Interviewer: The target, a bacteriocin immunity protein from Leuconostoc fallax, reads: MKNKRMDAVLEAFNNAYNDPAAMAFPGIADILTKYQPKMNHTAINRSVISALGHDLHIYALLNLGKTSETVNTLIVALGRSWDQDNFAKGISLTLF

The starting antibody Fv reads: VH: QVQLQQSGADLVRPGASVKLSCTASGFDISGYLIHWVKQRPEQGLEWIGRILLSYSYIKYAPKFQDKATLTADTSSNTAYLQLSSLTSEDTAVYYCGRPNRNGSWGQGTTLTVSS VL: DIVMTQSQKLMSTSVGDRVSITCKASQIVNEFLAWYQQKPGQSPKPLIYLADARNTGVPDRFTGSGSGTDFTLTINNVQSDDLADYFCLQSNFELSTFGAGTKLELK

In silico complex, binder last:
């Protein structure tokens, strides 16, 4: 169950990281590159998911959703994986 | 326990302004998106806008751009909805809400605009 | 603006039934969709977020499904306590939009 959510995050991250449309947006490339070293089964954890989710969510809000479908898919996967109690850094990661 | 407590019912004249409050307990309001919603009698829900104070982020629905002003104050842990140039169309219940898995909505504030 | 259409304004049901309430977006909203329940005289209560995830305390008989533009709230084994208005809400990173609501009542 838990590994299934982590696998979904890792897959969605890989799809966004290798998507030229996603990497063309200001700040998206920087965020994804910052977290790329931790996007593997050894390094990924709840803290990493929370931090990445926060950074992408805030970027999307401040930039009026100017992202890509692969980044949106990644944001959804992150929200399903870490949001059990909505406690990451005191900021809500869902609009819903 | 996460709660949002809204200010009491208000009766105001057309042309006036009003400031409705929404006080959070159990969490720091500045770190969460707070939504405001309007519901006229026997009508559905209308999204007014949202605020995320920590990032100075505020977004309004287009129809409320010139009607509503969202603010928040960390010292009182309170979000505010100000409505200007009131008309009978502003008579409604107004809700504040925190979204997500553990989301909560205030009990609503009834605003009546009457000549 | 994205328009959220709940084509069923009123649905009549009986206790124990299975009902499906639909919501259609005028353009793709992916999984950024929520469902709310509202009983007479009460504030809205969140039921579903991210299209299919239950909010805390929501019974499993409430199921969200769909993606893109077509979304469904399914209530299995309807209870009298489930008689309420149901609203979908899309939230993209620009705006949020409610559907007009579906009232669920007893036959």

Where do they meet?

Designer: On helical target residues such as L61, V76 and R80, and a tail ending in L95 and F96. All structures and binding effects here are computed, not measured. H: and L: mark the binder's heavy and light chains, each numbered sequentially; unprefixed residues are the target's.

Interviewer: We begin with L:F93M. This CDR-L3 ring lies against H57, A60, L61, G65, I75 and L95. Does the mutation improve affinity?

Designer: No, predicted affinity is poorer. Methionine reaches F96 but loses H57, L61 and L95. A flexible chain probably fills this hollow less well than a broad ring.

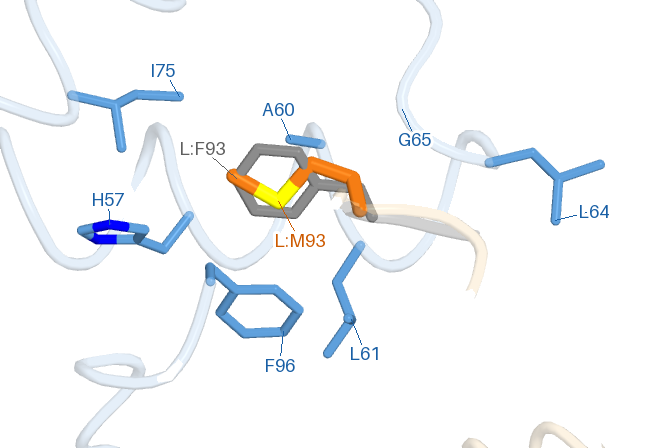
L:F93M near A60, L61 and I75, with the old side chain gray, the new one orange and target residues blue. Throughout, dashed lines are the polar contacts of just the one model drawn; only those that persist from model to model count as bonds in the text.

Interviewer: Next come L:F32N and L:L50I. L:F32 touches N72, V76 and F96; L:L50 touches G79 and F96, with a backbone hydrogen bond to R80. Tighter, looser or the same?

Designer: Much looser, by prediction, with no reliable pose. Both residues flank F96, so its nonpolar surroundings may suffer, but their effects can't be separated.

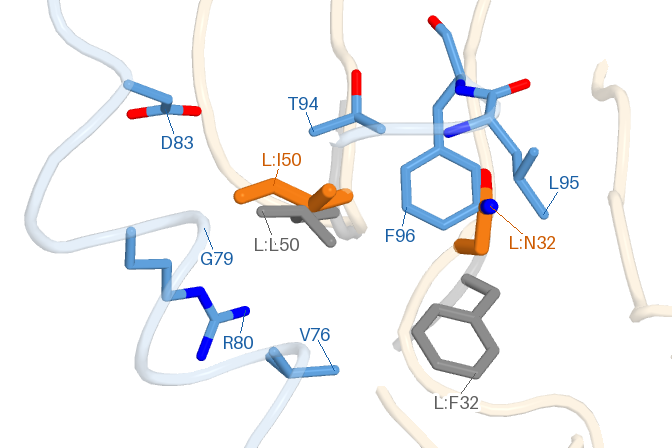
L:F32N and L:L50I laid onto the earlier pose, near V76, R80 and F96.

Interviewer: How does H:P99G affect the bound state? That CDR-H3 proline rests on L95 and F96.

Designer: The modelled state is essentially unaltered. Glycine only grazes S92 and F96. F96 trades L:F32, L:A34 and L:L50 for H:H35, H:W105 and L:Y36, which may compensate.

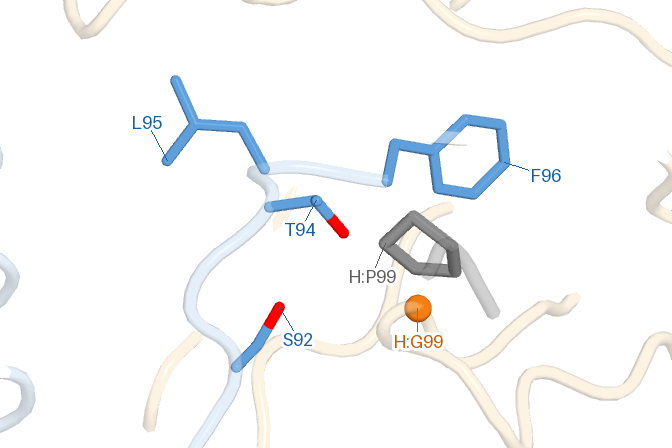
H:P99G beside the target's L95 and F96.

Interviewer: L:F32S with L:L50W revisits the pair flanking F96. Is affinity better?

Designer: No, it is predicted to be far poorer, without a trustworthy pose. Serine removes a ring and tryptophan may crowd the site; either could be responsible.

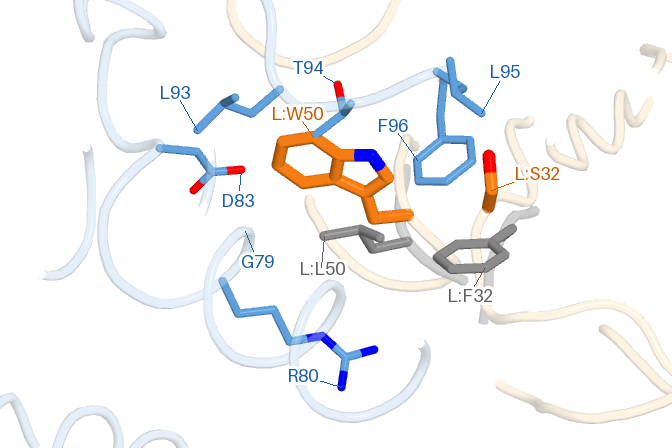
L:F32S and L:L50W laid onto the earlier pose, near G79, R80 and F96.

Interviewer: Your verdict on H:L52R with L:L50V? H:L52 just brushes I58 and L61, while L:L50 meets G79, R80 and F96.

Designer: Far looser in the prediction, and no dependable pose emerges. A charge beside nonpolar residues could be costly, as could shortening the leucine.

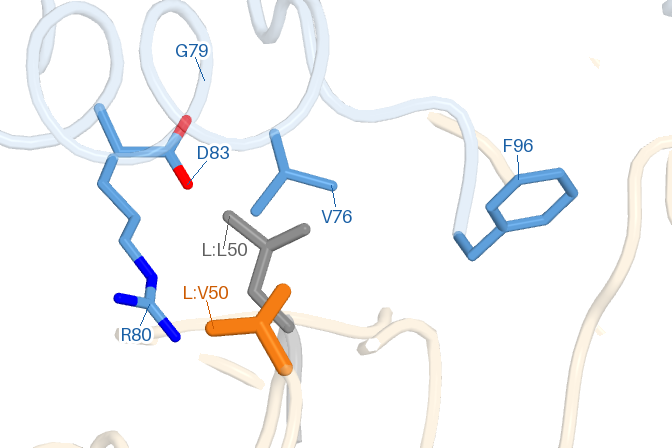
L:L50V near the target's G79, R80 and F96.

Interviewer: H:L33F replaces a leucine touching L95, and L:N30E an asparagine hydrogen-bonded to E69. What happens to the bound state?

Designer: It is predicted to be strongly destabilised, with the pose uncertain. Glutamate might repel E69, or the ring might crowd its neighbours.

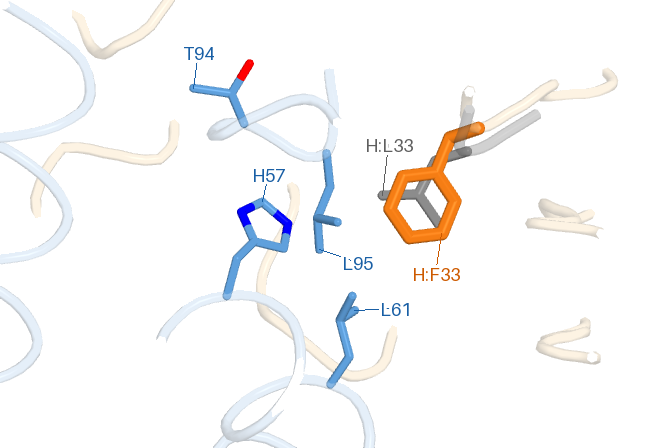
H:L33F near the target's L61 and L95.

Interviewer: H:G31 in CDR-H1 skims G90, I91 and S92. Does H:G31P raise affinity?

Designer: No, predicted affinity is about equal. Proline settles against G90, while L:A34 loses F96. The position seems peripheral.

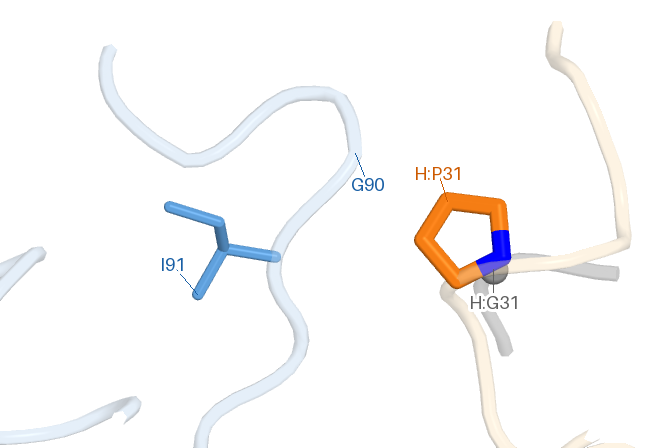
H:G31P beside the target's G90 and I91.

Interviewer: H:G31K changes that same glycine, alongside L:N92T, where asparagine hardly reaches L95. Tighter or looser?

Designer: About the same, as computed. Lysine grazes K89 and I91, and threonine grazes L95. L:Y49 gains F96 and L:F32 loses N72. Neither new side chain appears to engage much.

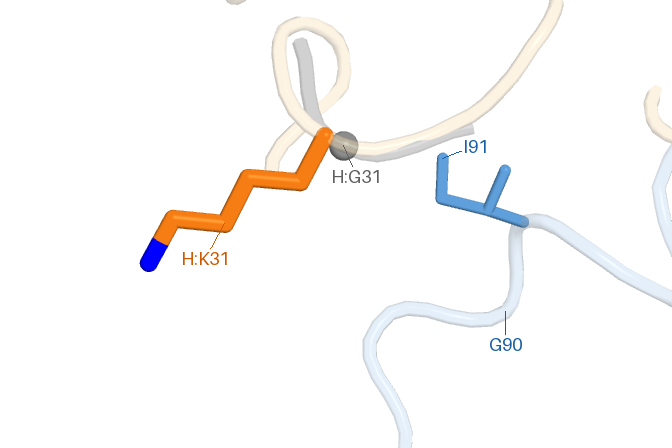
H:G31K near the target's G90 and I91.

Interviewer: H:Y57 in CDR-H2 lies on L61 and L62. What does H:Y57H do to the bound state?

Designer: The modelled state is stabilised, and this becomes the working design. Histidine keeps both leucines, H:R50 gains L61 and H:K59 gains L64, though H:Y32 and L:F93 shed some contacts. The smaller ring may let its neighbours approach the target.

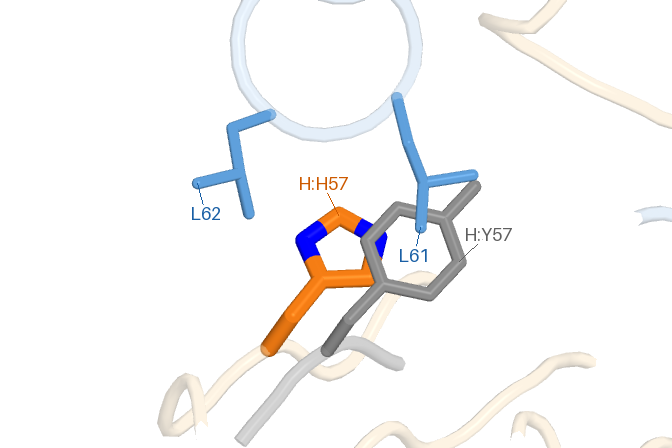
H:Y57H against the target's L61 and L62.

Interviewer: On that background, H:G31 barely reaches G90 and I91. Does H:G31K alone improve affinity?

Designer: No, it is predicted to be about equal. Lysine only brushes S92, H:Y32 gains a hydrogen bond to G90's backbone, and L:L50 loses V76. Again, the position looks tolerant.

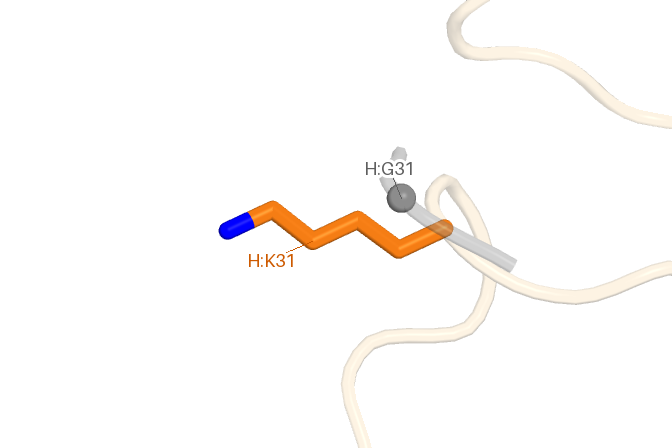
H:G31K, with no target residue close enough to draw.

Interviewer: L:S91 in CDR-L3 touches L95 and F96. Your verdict on L:S91I?

Designer: Much the same predicted binding. Isoleucine keeps only F96, H:N100 gains a backbone hydrogen bond with F96, and L:L50 loses V76. Extra nonpolar bulk apparently adds little here.

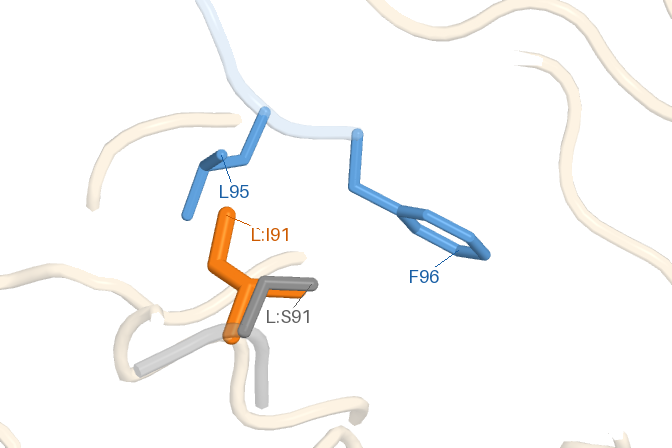
L:S91I beside the target's L95 and F96.

Interviewer: L:F93 now contacts H57, A60, L61, I75 and F96. How does L:F93S affect the bound state?

Designer: It is greatly destabilised in the model. Serine hydrogen-bonds to G65's backbone but loses the ring's packing, and CDR-H2 contacts with L61, L62 and L64 disappear. A new bond from H:N100 to T94 doesn't make up for it. Together with methionine, this suggests the hollow needs a large ring.

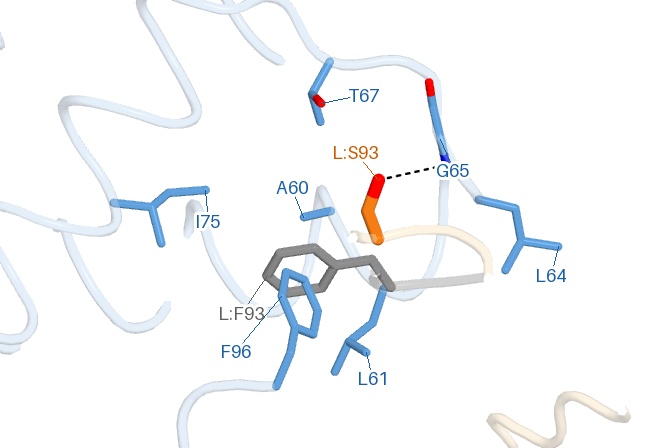
L:F93S near the target's A60, L61, G65 and I75.

Interviewer: L:L89 scarcely touches L95. Does L:L89W give better affinity?

Designer: No, computed affinity is about equal. Tryptophan reaches F96, but H:P99 loses L95 and L:L50 loses V76, so the changes may cancel.

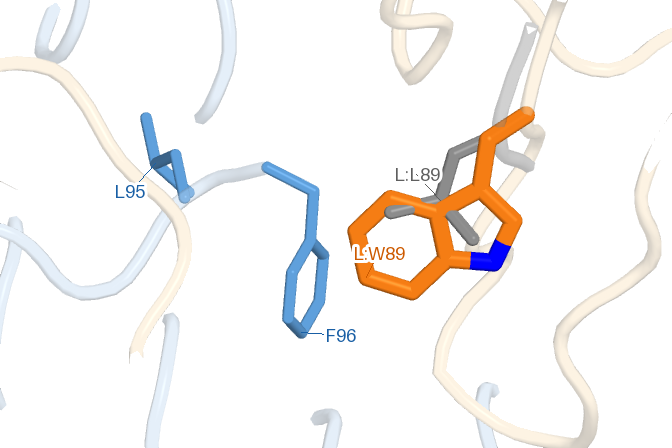
L:L89W beside the target's L95 and F96.

Interviewer: This round pairs L:S91D, at the serine touching L95 and F96, with L:E94N, at a glutamate touching L64. Tighter, looser or the same?

Designer: Tighter, by prediction, and both mutations join the working design. Each keeps its partners, and L:L50 loses V76, so the contacts don't explain the gain. Removing a charge beside L64 might help, but neither mutation can be credited alone.

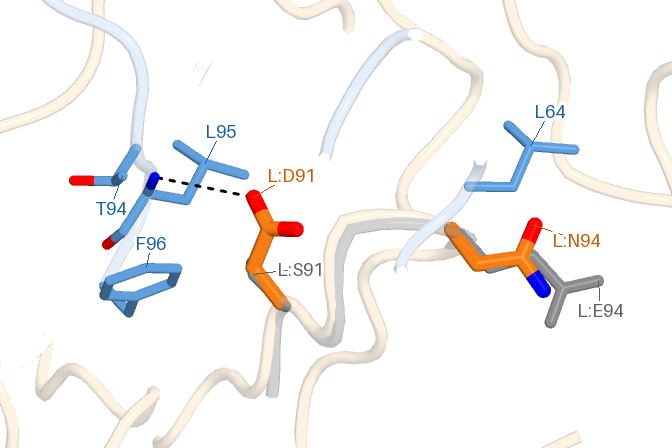
L:S91D and L:E94N near the target's L64, L95 and F96.

Interviewer: Now H:L33F with L:D52L. The leucine currently touches L61 and L93, and the aspartate forms a salt bridge with R80. What becomes of the bound state?

Designer: It is predicted to be destabilised. Phenylalanine keeps both partners, while L:L52 touches R80 without pairing with its charge. The lost salt bridge is a plausible cause, though the ring, present in an earlier losing pair too, may contribute.

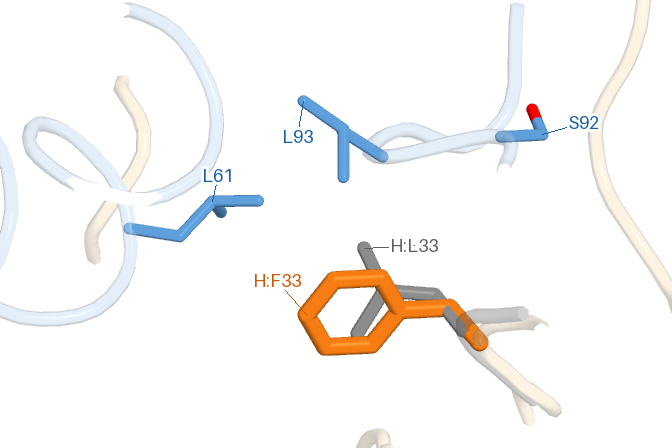
H:L33F near the target's L61, S92 and L93.

Interviewer: Which design comes out best overall?

Designer: The one carrying H:Y57H, L:S91D and L:E94N. It is predicted to bind far better than the start, with moderate confidence in its interface: VH: QVQLQQSGADLVRPGASVKLSCTASGFDISGYLIHWVKQRPEQGLEWIGRILLSYSHIKYAPKFQDKATLTADTSSNTAYLQLSSLTSEDTAVYYCGRPNRNGSWGQGTTLTVSS VL: DIVMTQSQKLMSTSVGDRVSITCKASQIVNEFLAWYQQKPGQSPKPLIYLADARNTGVPDRFTGSGSGTDFTLTINNVQSDDLADYFCLQDNFNLSTFGAGTKLELK

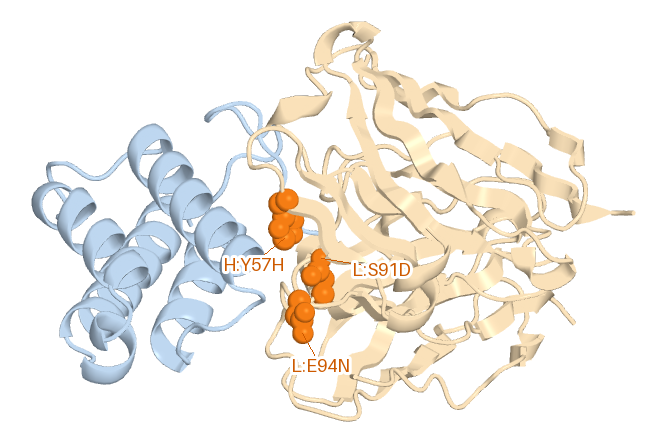
The final complex, target pale blue and binder pale orange, with side chains changed from the start as orange spheres.

Interviewer: So what does this target want from a binder?

Designer: The predictions favor phenylalanine at L:93, against A60, L61 and I75, and the compact histidine over tyrosine at H:57, beside L62. They favor aspartate at L:91 and asparagine at L:94 as a pair. They also support keeping L:F32 and L:L50 around F96, H:L33 against L61 and L93, and L:D52 opposite R80, although those were only changed in combination.

H:31 tolerates substitution, and neither added bulk at L:89 or L:91 nor glycine at H:99 brings a predicted gain. Avoid shrinking L:F93, and be wary of disturbing the nonpolar residues flanking F96 or removing R80's acidic partner.